# Editing a nanobody against a DUF4242 protein

The starting design is a 122-residue nanobody that sits against its target, a DUF4242 domain-containing protein from Bdellovibrionales, mainly through CDR3. All structures and binding effects here are computed, not measured, and may be mistaken.

Target: MPKYVIERNIPGAGQMSETEWQQGSQKSCDVLREMGPAVQWVESYVTDDKVYCVYYAENEGLVSEHAQKAGFPADKISRVRRMIDPTTAEFNQPMGTKSQTTETQMRQ

Starting nanobody: QVQLVESGGGSVQPGESLRLSCQASGRISDLVSMAWYRQAPGKQRELVARIALDGYKVYGDSAWGRFTISRDNTRNTVYLQMTSLNVEDTAVYYCNGWQWLTAPGFEFVDYWGRGTQVTVSS

Structure prediction before any mutation:
């Protein structure tokens, strides 16, 4: 299932309380439960004035539909093409389960 | 829809106190968070104080120790008590309120008042 990153401008997001985020998270979970497995919230990162949400979704339309209905400024929606981390510097495949080939290679 | 109307602005001398009020049309308890912002001429709008529905408060650097935010859900009103005012507090003060939408991904709507002028002059 494709992964998406959504950038949303939320002025003062980094100064909002745990209770405010709990209420927002509850609304998100309730709606996603109604939408079913075609859209799955993974995690979100809150910065000073932005939230970066990570979703799995069958298509971009499922991710963008609510922003358009709510009349918000255009969100930036980016499809994830590749995940990289510090292990990428070692020329290993960083995504998914490590292969048996990788472990055999290290033993030699 | 929520409509926010500020009042209580005016001209005062340094060291004096002023209380701003923000009256909401509609239920203030539907708003997760309410805040006061201010904007002086030629400056960016800045947070003065924020209050969550549960009473959690955040103060901007310029307000800390001098200003107190409170909310009265019975009167649909948020207050900003300002003390020890100085000329740098001269600004238009704006009331702001937030509501999470019934949507995934932290969609929200916010509401802004028209502002009330506070002038501190010697």

Numbering is sequential along each chain, not an antibody scheme, and residues are the nanobody's unless marked as the target's. In CDR3, W100 lies along the target's helix from E20 to K27, while F106 reaches between that helix and the target's strand residues W41 and C53. CDR1 and CDR2 gather around target Q15 to E20. Each candidate is made from the incumbent, the best design so far.

## 1. V32->R

Q: V32 in CDR1 rests against target E20. Does the V32->R candidate bind better or worse than the incumbent?

A: Far worse, by prediction, and no reliable pose emerges. Arginine could in principle pair with the glutamate, but its long side chain probably fits poorly where compact valine sits.

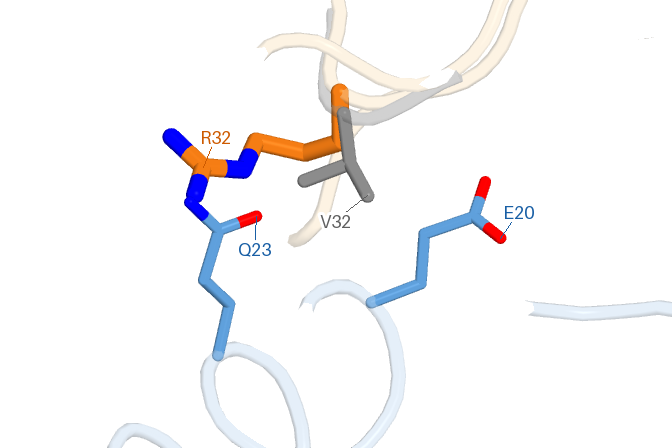
V32->R overlaid on the incumbent's pose, with the old side chain gray, the new one orange, and target E20 and Q23 blue. Only one of the repeated predictions is pictured each time, with dashes for its possible hydrogen bonds; the discussion ignores those that don't recur across predictions.

## 2. E107->G

Q: E107 in CDR3 forms a salt bridge with target R8, hydrogen-bonds to the target's A67 backbone and touches its H66 and F72. Is E107->G a gain-of-binding edit?

A: No, predicted binding is about the same, and the incumbent stays. Glycine only grazes target R8 and F72, and contacts with target H66 and S28 fade nearby. The salt bridge apparently adds little overall.

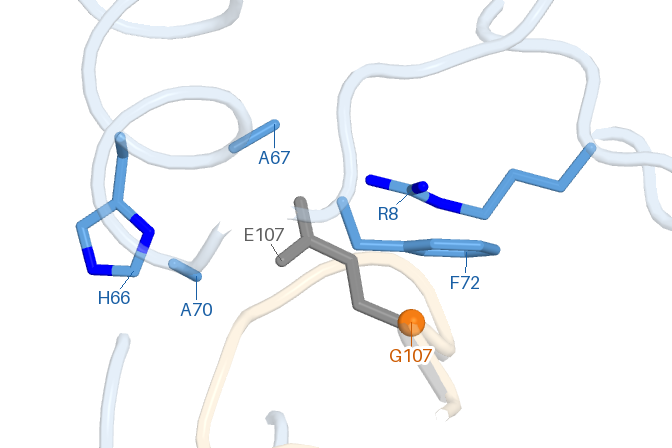
E107->G beside target R8, H66, A67 and F72.

## 3. V32->G, Y56->R, V58->I, A103->S

Q: V32, Y56, V58 and A103 touch target E20, S17, Q15 and H66, respectively. Do these edits, spanning all three CDRs, favour binding or disfavour it?

A: They strongly disfavour it in the model, leaving the pose uncertain. Several peripheral contacts may be disturbed together, and no single edit can be blamed.

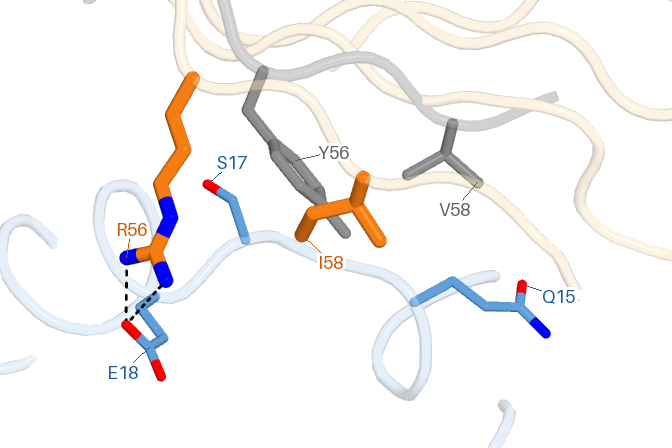
Y56->R and V58->I near target Q15, S17 and E18.

## 4. R50->I, L101->M, F106->I, E107->W

Q: R50 in CDR2 skims target G12, Q15 and E20, and L101 touches target A70 and F72. F106 sits between the target's helix and strands, and E107 pairs with target R8. Is this candidate better or worse?

A: Much worse; predicted binding drops, with no dependable pose. Losing the F106 ring is a plausible cause, though the bulky new tryptophan or either other edit could contribute.

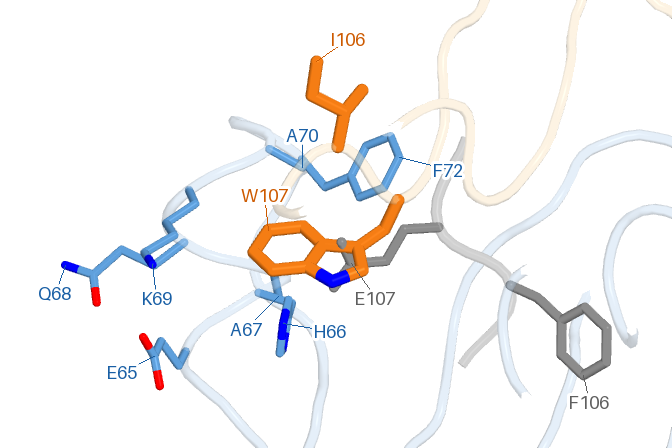
E107->W and F106->I overlaid on the incumbent's pose, with target H66, A67, A70 and F72.

## 5. W100->N, T102->E, F106->M, E107->Q

Q: W100 and F106 both contact target W21 and G24, T102 brushes target K27 and V31, and E107 pairs with target R8. Does this candidate gain binding?

A: No, it is predicted to lose heavily and cannot be placed reliably. Asparagine and methionine probably cannot replace two broad aromatic surfaces, although neither edit is isolated.

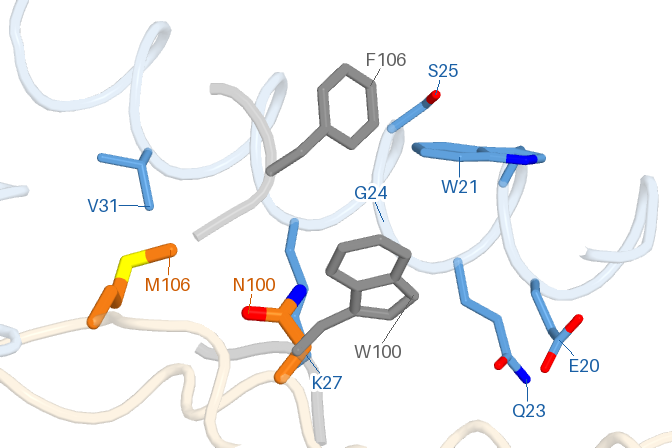
F106->M and W100->N overlaid on the incumbent's pose, near target E20, W21, G24 and S25.

## 6. W98->D, L101->F, G105->Y, F108->N

Q: W98 and F108 cover target I10, L101 meets target A70 and F72, and the G105 backbone hydrogen-bonds to target R8, S28 and Y55. Do these CDR3 edits favour binding?

A: They sharply disfavour computed binding, and the pose is unresolved. Polar replacements may leave the target's hydrophobic I10 poorly covered, and tyrosine may be too large for position 105.

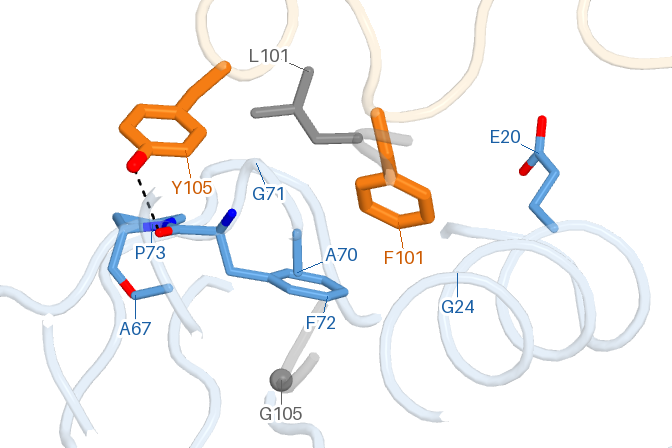
L101->F and G105->Y with target E20, G24, A70 and F72.

## 7. Y56->T, V58->I, W100->Y, V109->I

Q: Y56 and V58 touch target S17 and Q15, W100 spans the target's I10, M16 and helix, and V109 grazes target F72. Does binding improve or drop?

A: It is expected to drop steeply, with no trustworthy pose. Tyrosine may cover too little of tryptophan's footprint, but the accompanying edits prevent a firm conclusion.

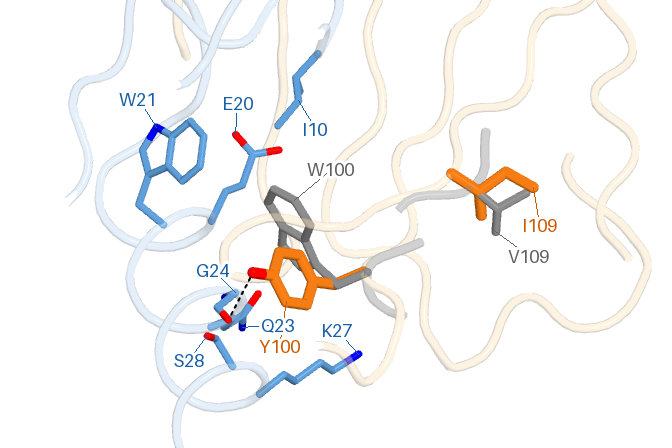
W100->Y and V109->I with target I10, W21, G24 and K27.

## 8. F108->L

Q: F108 in CDR3 lies against target I10 and F72. Should F108->L count as a gain?

A: No, it loses predicted binding, and its placement is uncertain. Leucine is also hydrophobic, so the ring's size or flat shape probably matters.

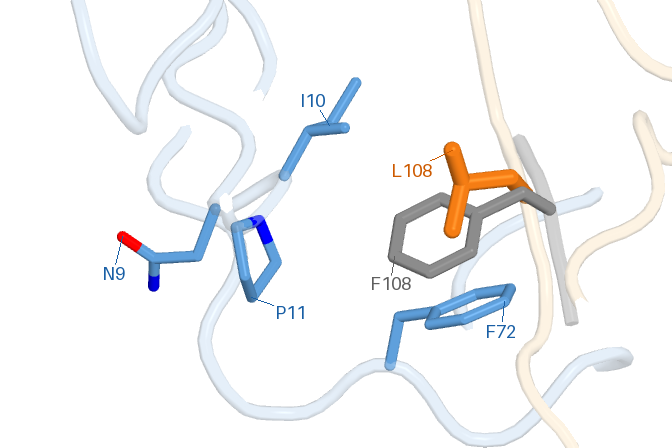
F108->L near target N9, I10, P11 and F72.

## 9. S33->L, L53->M, A103->V, F106->H

Q: S33 hydrogen-bonds to target E20, L53 skims target Q23, A103 touches target H66, and F106 nestles among target W21, W41 and C53. Is binding favoured or disfavoured?

A: Strongly disfavoured, by prediction, with no settled pose. Histidine keeps a ring at 106, but its polarity may suit those neighbours poorly. The other edits, two of which add bulk, could also hurt.

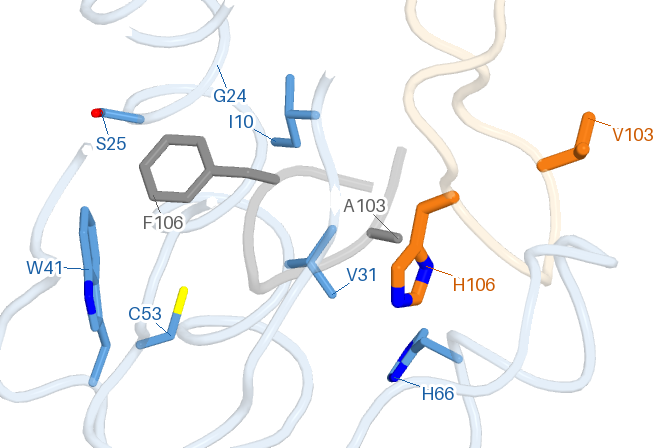
F106->H and A103->V overlaid on the incumbent's pose, with target G24, W41, C53 and H66.

## 10. F106->D

Q: F106 contacts target W21, G24, S25, W41 and C53. With F106->D as its only edit, does this candidate bind the target better or worse than the incumbent?

A: Far worse in the model, which finds no convincing pose. The likely cost is twofold: aromatic packing disappears, and a charge enters a largely nonpolar pocket.

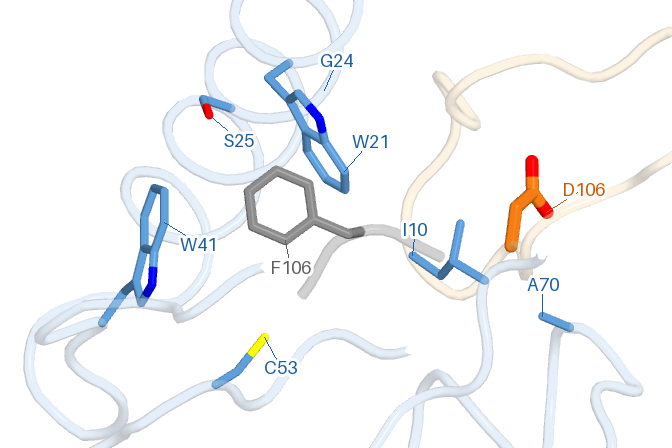
F106->D overlaid on the incumbent's pose, among target W21, G24, S25, W41 and C53.

## 11. P104->L

Q: P104 in CDR3 touches target V31, L32 and H66. Is P104->L a gain-of-binding edit?

A: Yes, it gains predicted binding, and the candidate becomes the incumbent. Leucine keeps target V31 and L32 and reaches target M35 and Y55, while F106 adds contacts with target R8 and V51. Fuller hydrophobic packing may outweigh the contacts lost at target K27, S28 and H66.

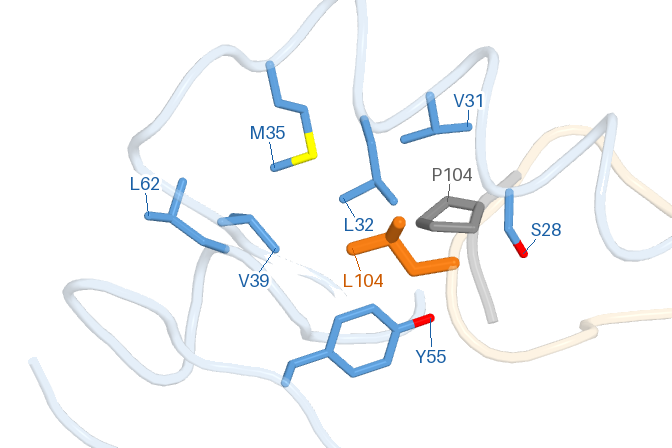
P104->L beside target V31, L32, M35 and Y55.

## 12. L101->P

Q: L101 now only brushes target K27. Does L101->P favour binding or disfavour it?

A: It greatly disfavours modelled binding, leaving no reliable pose. So light a contact cannot explain this; proline may force an unsuitable backbone shape beside W100.

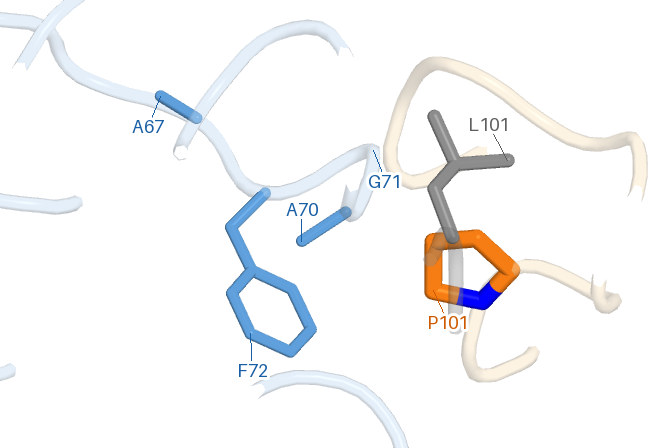
L101->P with target A67, A70, G71 and F72.

## 13. Y56->H, L101->G, L104->P, G105->P

Q: Y56 touches target S17, L101 grazes target K27, L104 covers the patch around target L32, and the G105 backbone bonds to target R8 and Y55. Is this candidate better or worse?

A: Better; predicted binding improves, and all four edits carry forward, restoring proline at 104. H56 hydrogen-bonds to the target's Q15 backbone, P104 retains target V31, L32 and M35, and P105 meets target W41 and C53. Backbone hydrogen bonds rearrange around target R8, S28 and H66, while S33 loses its bond to target E20. Adjacent prolines may stiffen a well-fitting turn, though no edit earns sole credit.

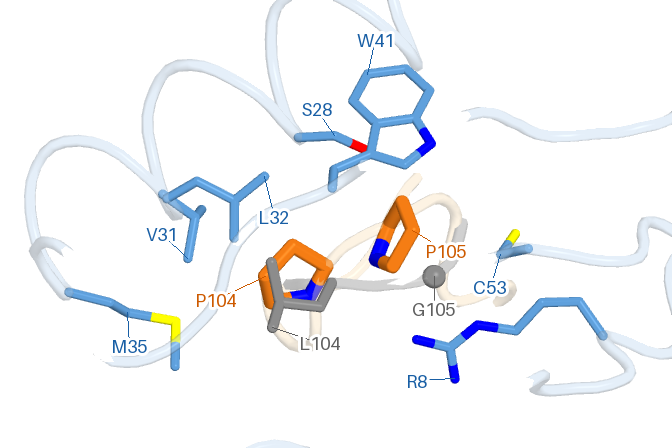
L104->P and G105->P among target R8, V31, L32, M35, W41 and C53.

## 14. V32->A, T102->P, P104->G, V109->A

Q: V32 touches target E20, the T102 backbone bonds to target H66, P104 lies along target S28 to M35, and V109 meets target F72. Does this candidate gain binding?

A: No, computed binding falls a long way, and the pose is doubtful. Glycine at 104 removes both packing and rigidity, making it a reasonable suspect, but trimming the valines may matter too.

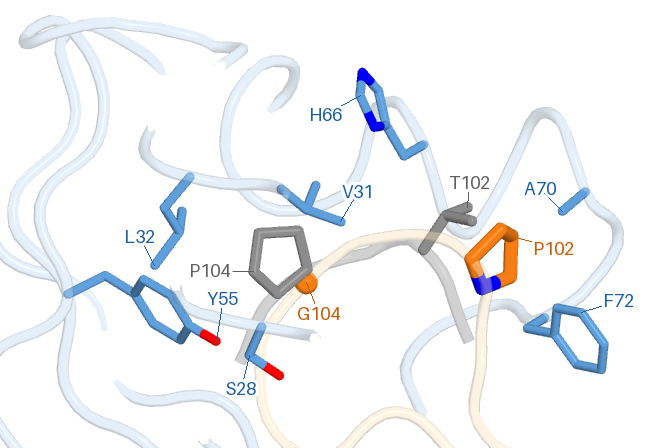
P104->G and T102->P near target S28, V31, L32 and H66.

## 15. F108->K

Q: F108 now rests on target I10 and P11. Does F108->K favour binding?

A: It disfavours predicted binding. Lysine keeps target I10 but loses target P11. Elsewhere the loop gains contacts with target I6 and Y55 and gives up others with target S28, W41 and H66. As with leucine, a flexible chain seems a poor substitute for the ring.

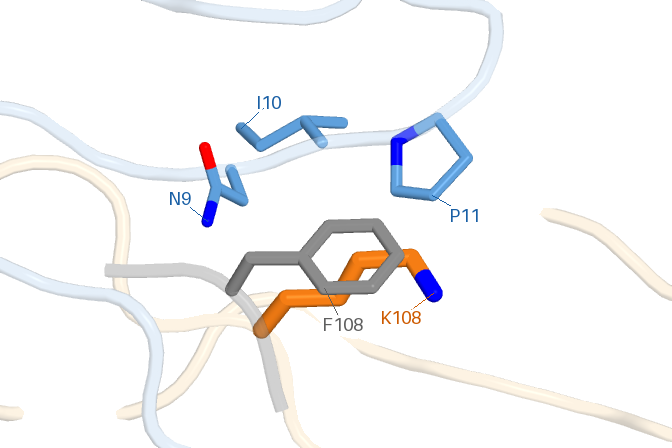
F108->K beside target N9, I10 and P11.

## 16. S33->A, T102->P, E107->G, D110->E

Q: S33 skims target E20, the T102 backbone bonds to target H66, E107 touches target F72, and D110 has no consistent partner. Does this candidate bind better or worse than the incumbent?

A: Better, by prediction, and this candidate becomes the incumbent. The new residues hardly contact the target. Elsewhere L47 gains target P11, and R50 and H56 gain target M16, while V32, D54 and W98 each lose a contact. The contacts offer no clear explanation; a change in CDR3's preferred shape is possible.

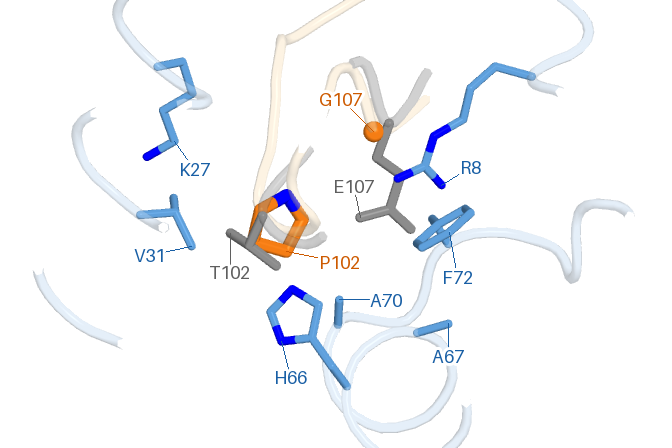
T102->P and E107->G with target R8, V31, H66 and F72.

## 17. A103->S

Q: A103 in CDR3 now just grazes target R8. Should A103->S count as a gain?

A: No, the predicted effect is neutral, and the incumbent stays. Serine hydrogen-bonds to target E65, and framework R45 reaches target A70. The new bonds may merely replace bonds to water.

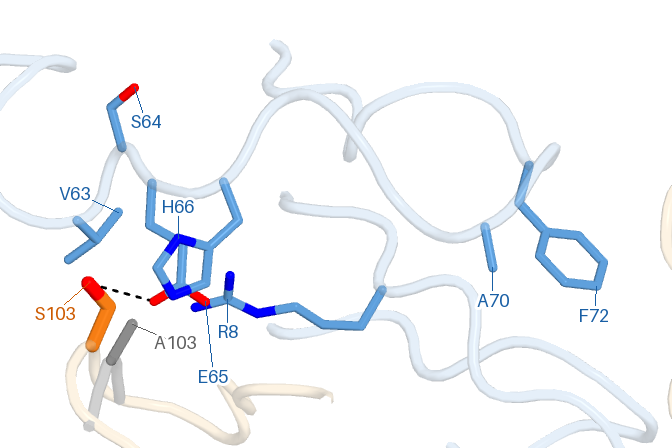
A103->S near target R8, E65 and H66.

## The resulting design

Candidate 16 is the overall best, with far better predicted binding than the start and a confidently modelled interface. It carries S33->A, Y56->H, L101->G, T102->P, G105->P, E107->G and D110->E.

Final nanobody: QVQLVESGGGSVQPGESLRLSCQASGRISDLVAMAWYRQAPGKQRELVARIALDGHKVYGDSAWGRFTISRDNTRNTVYLQMTSLNVEDTAVYYCNGWQWGPAPPFGFVEYWGRGTQVTVSS

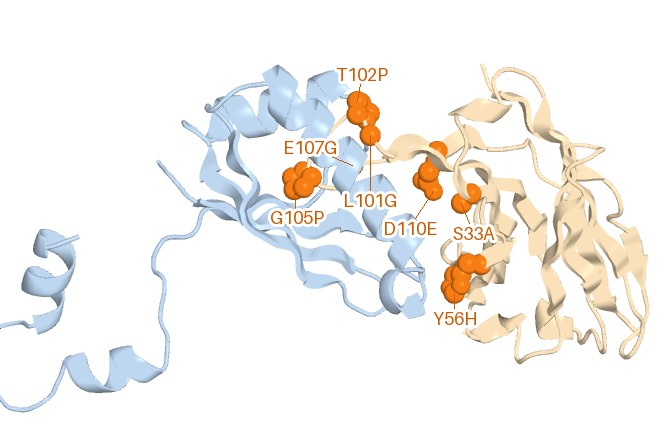
The final complex, with the target pale blue, the nanobody pale orange, and side chains that differ from the start as orange spheres.

## What this target wants

The predictions favour an aromatic CDR3: W100 along the target's helix, F106 between that helix and the strands, and W98 and F108 on target I10. Single edits support the rings at 106 and 108, whereas the case for the tryptophans rests on contacts and combined edits.

They also favour proline or leucine at 104, against target V31, L32 and M35. The best design pairs P104 with P105, which reaches target W41 and C53. Around this core, H56 bonds to the target's Q15 backbone, R50 forms a salt bridge with target E20, and framework Y37 and L47 cover target P11.

The predictions argue against aspartate at 106, leucine or lysine at 108, arginine at 32 and proline at 101. Polar contacts from 103 and 107 appear optional, so preserving hydrophobic fit and loop shape comes first.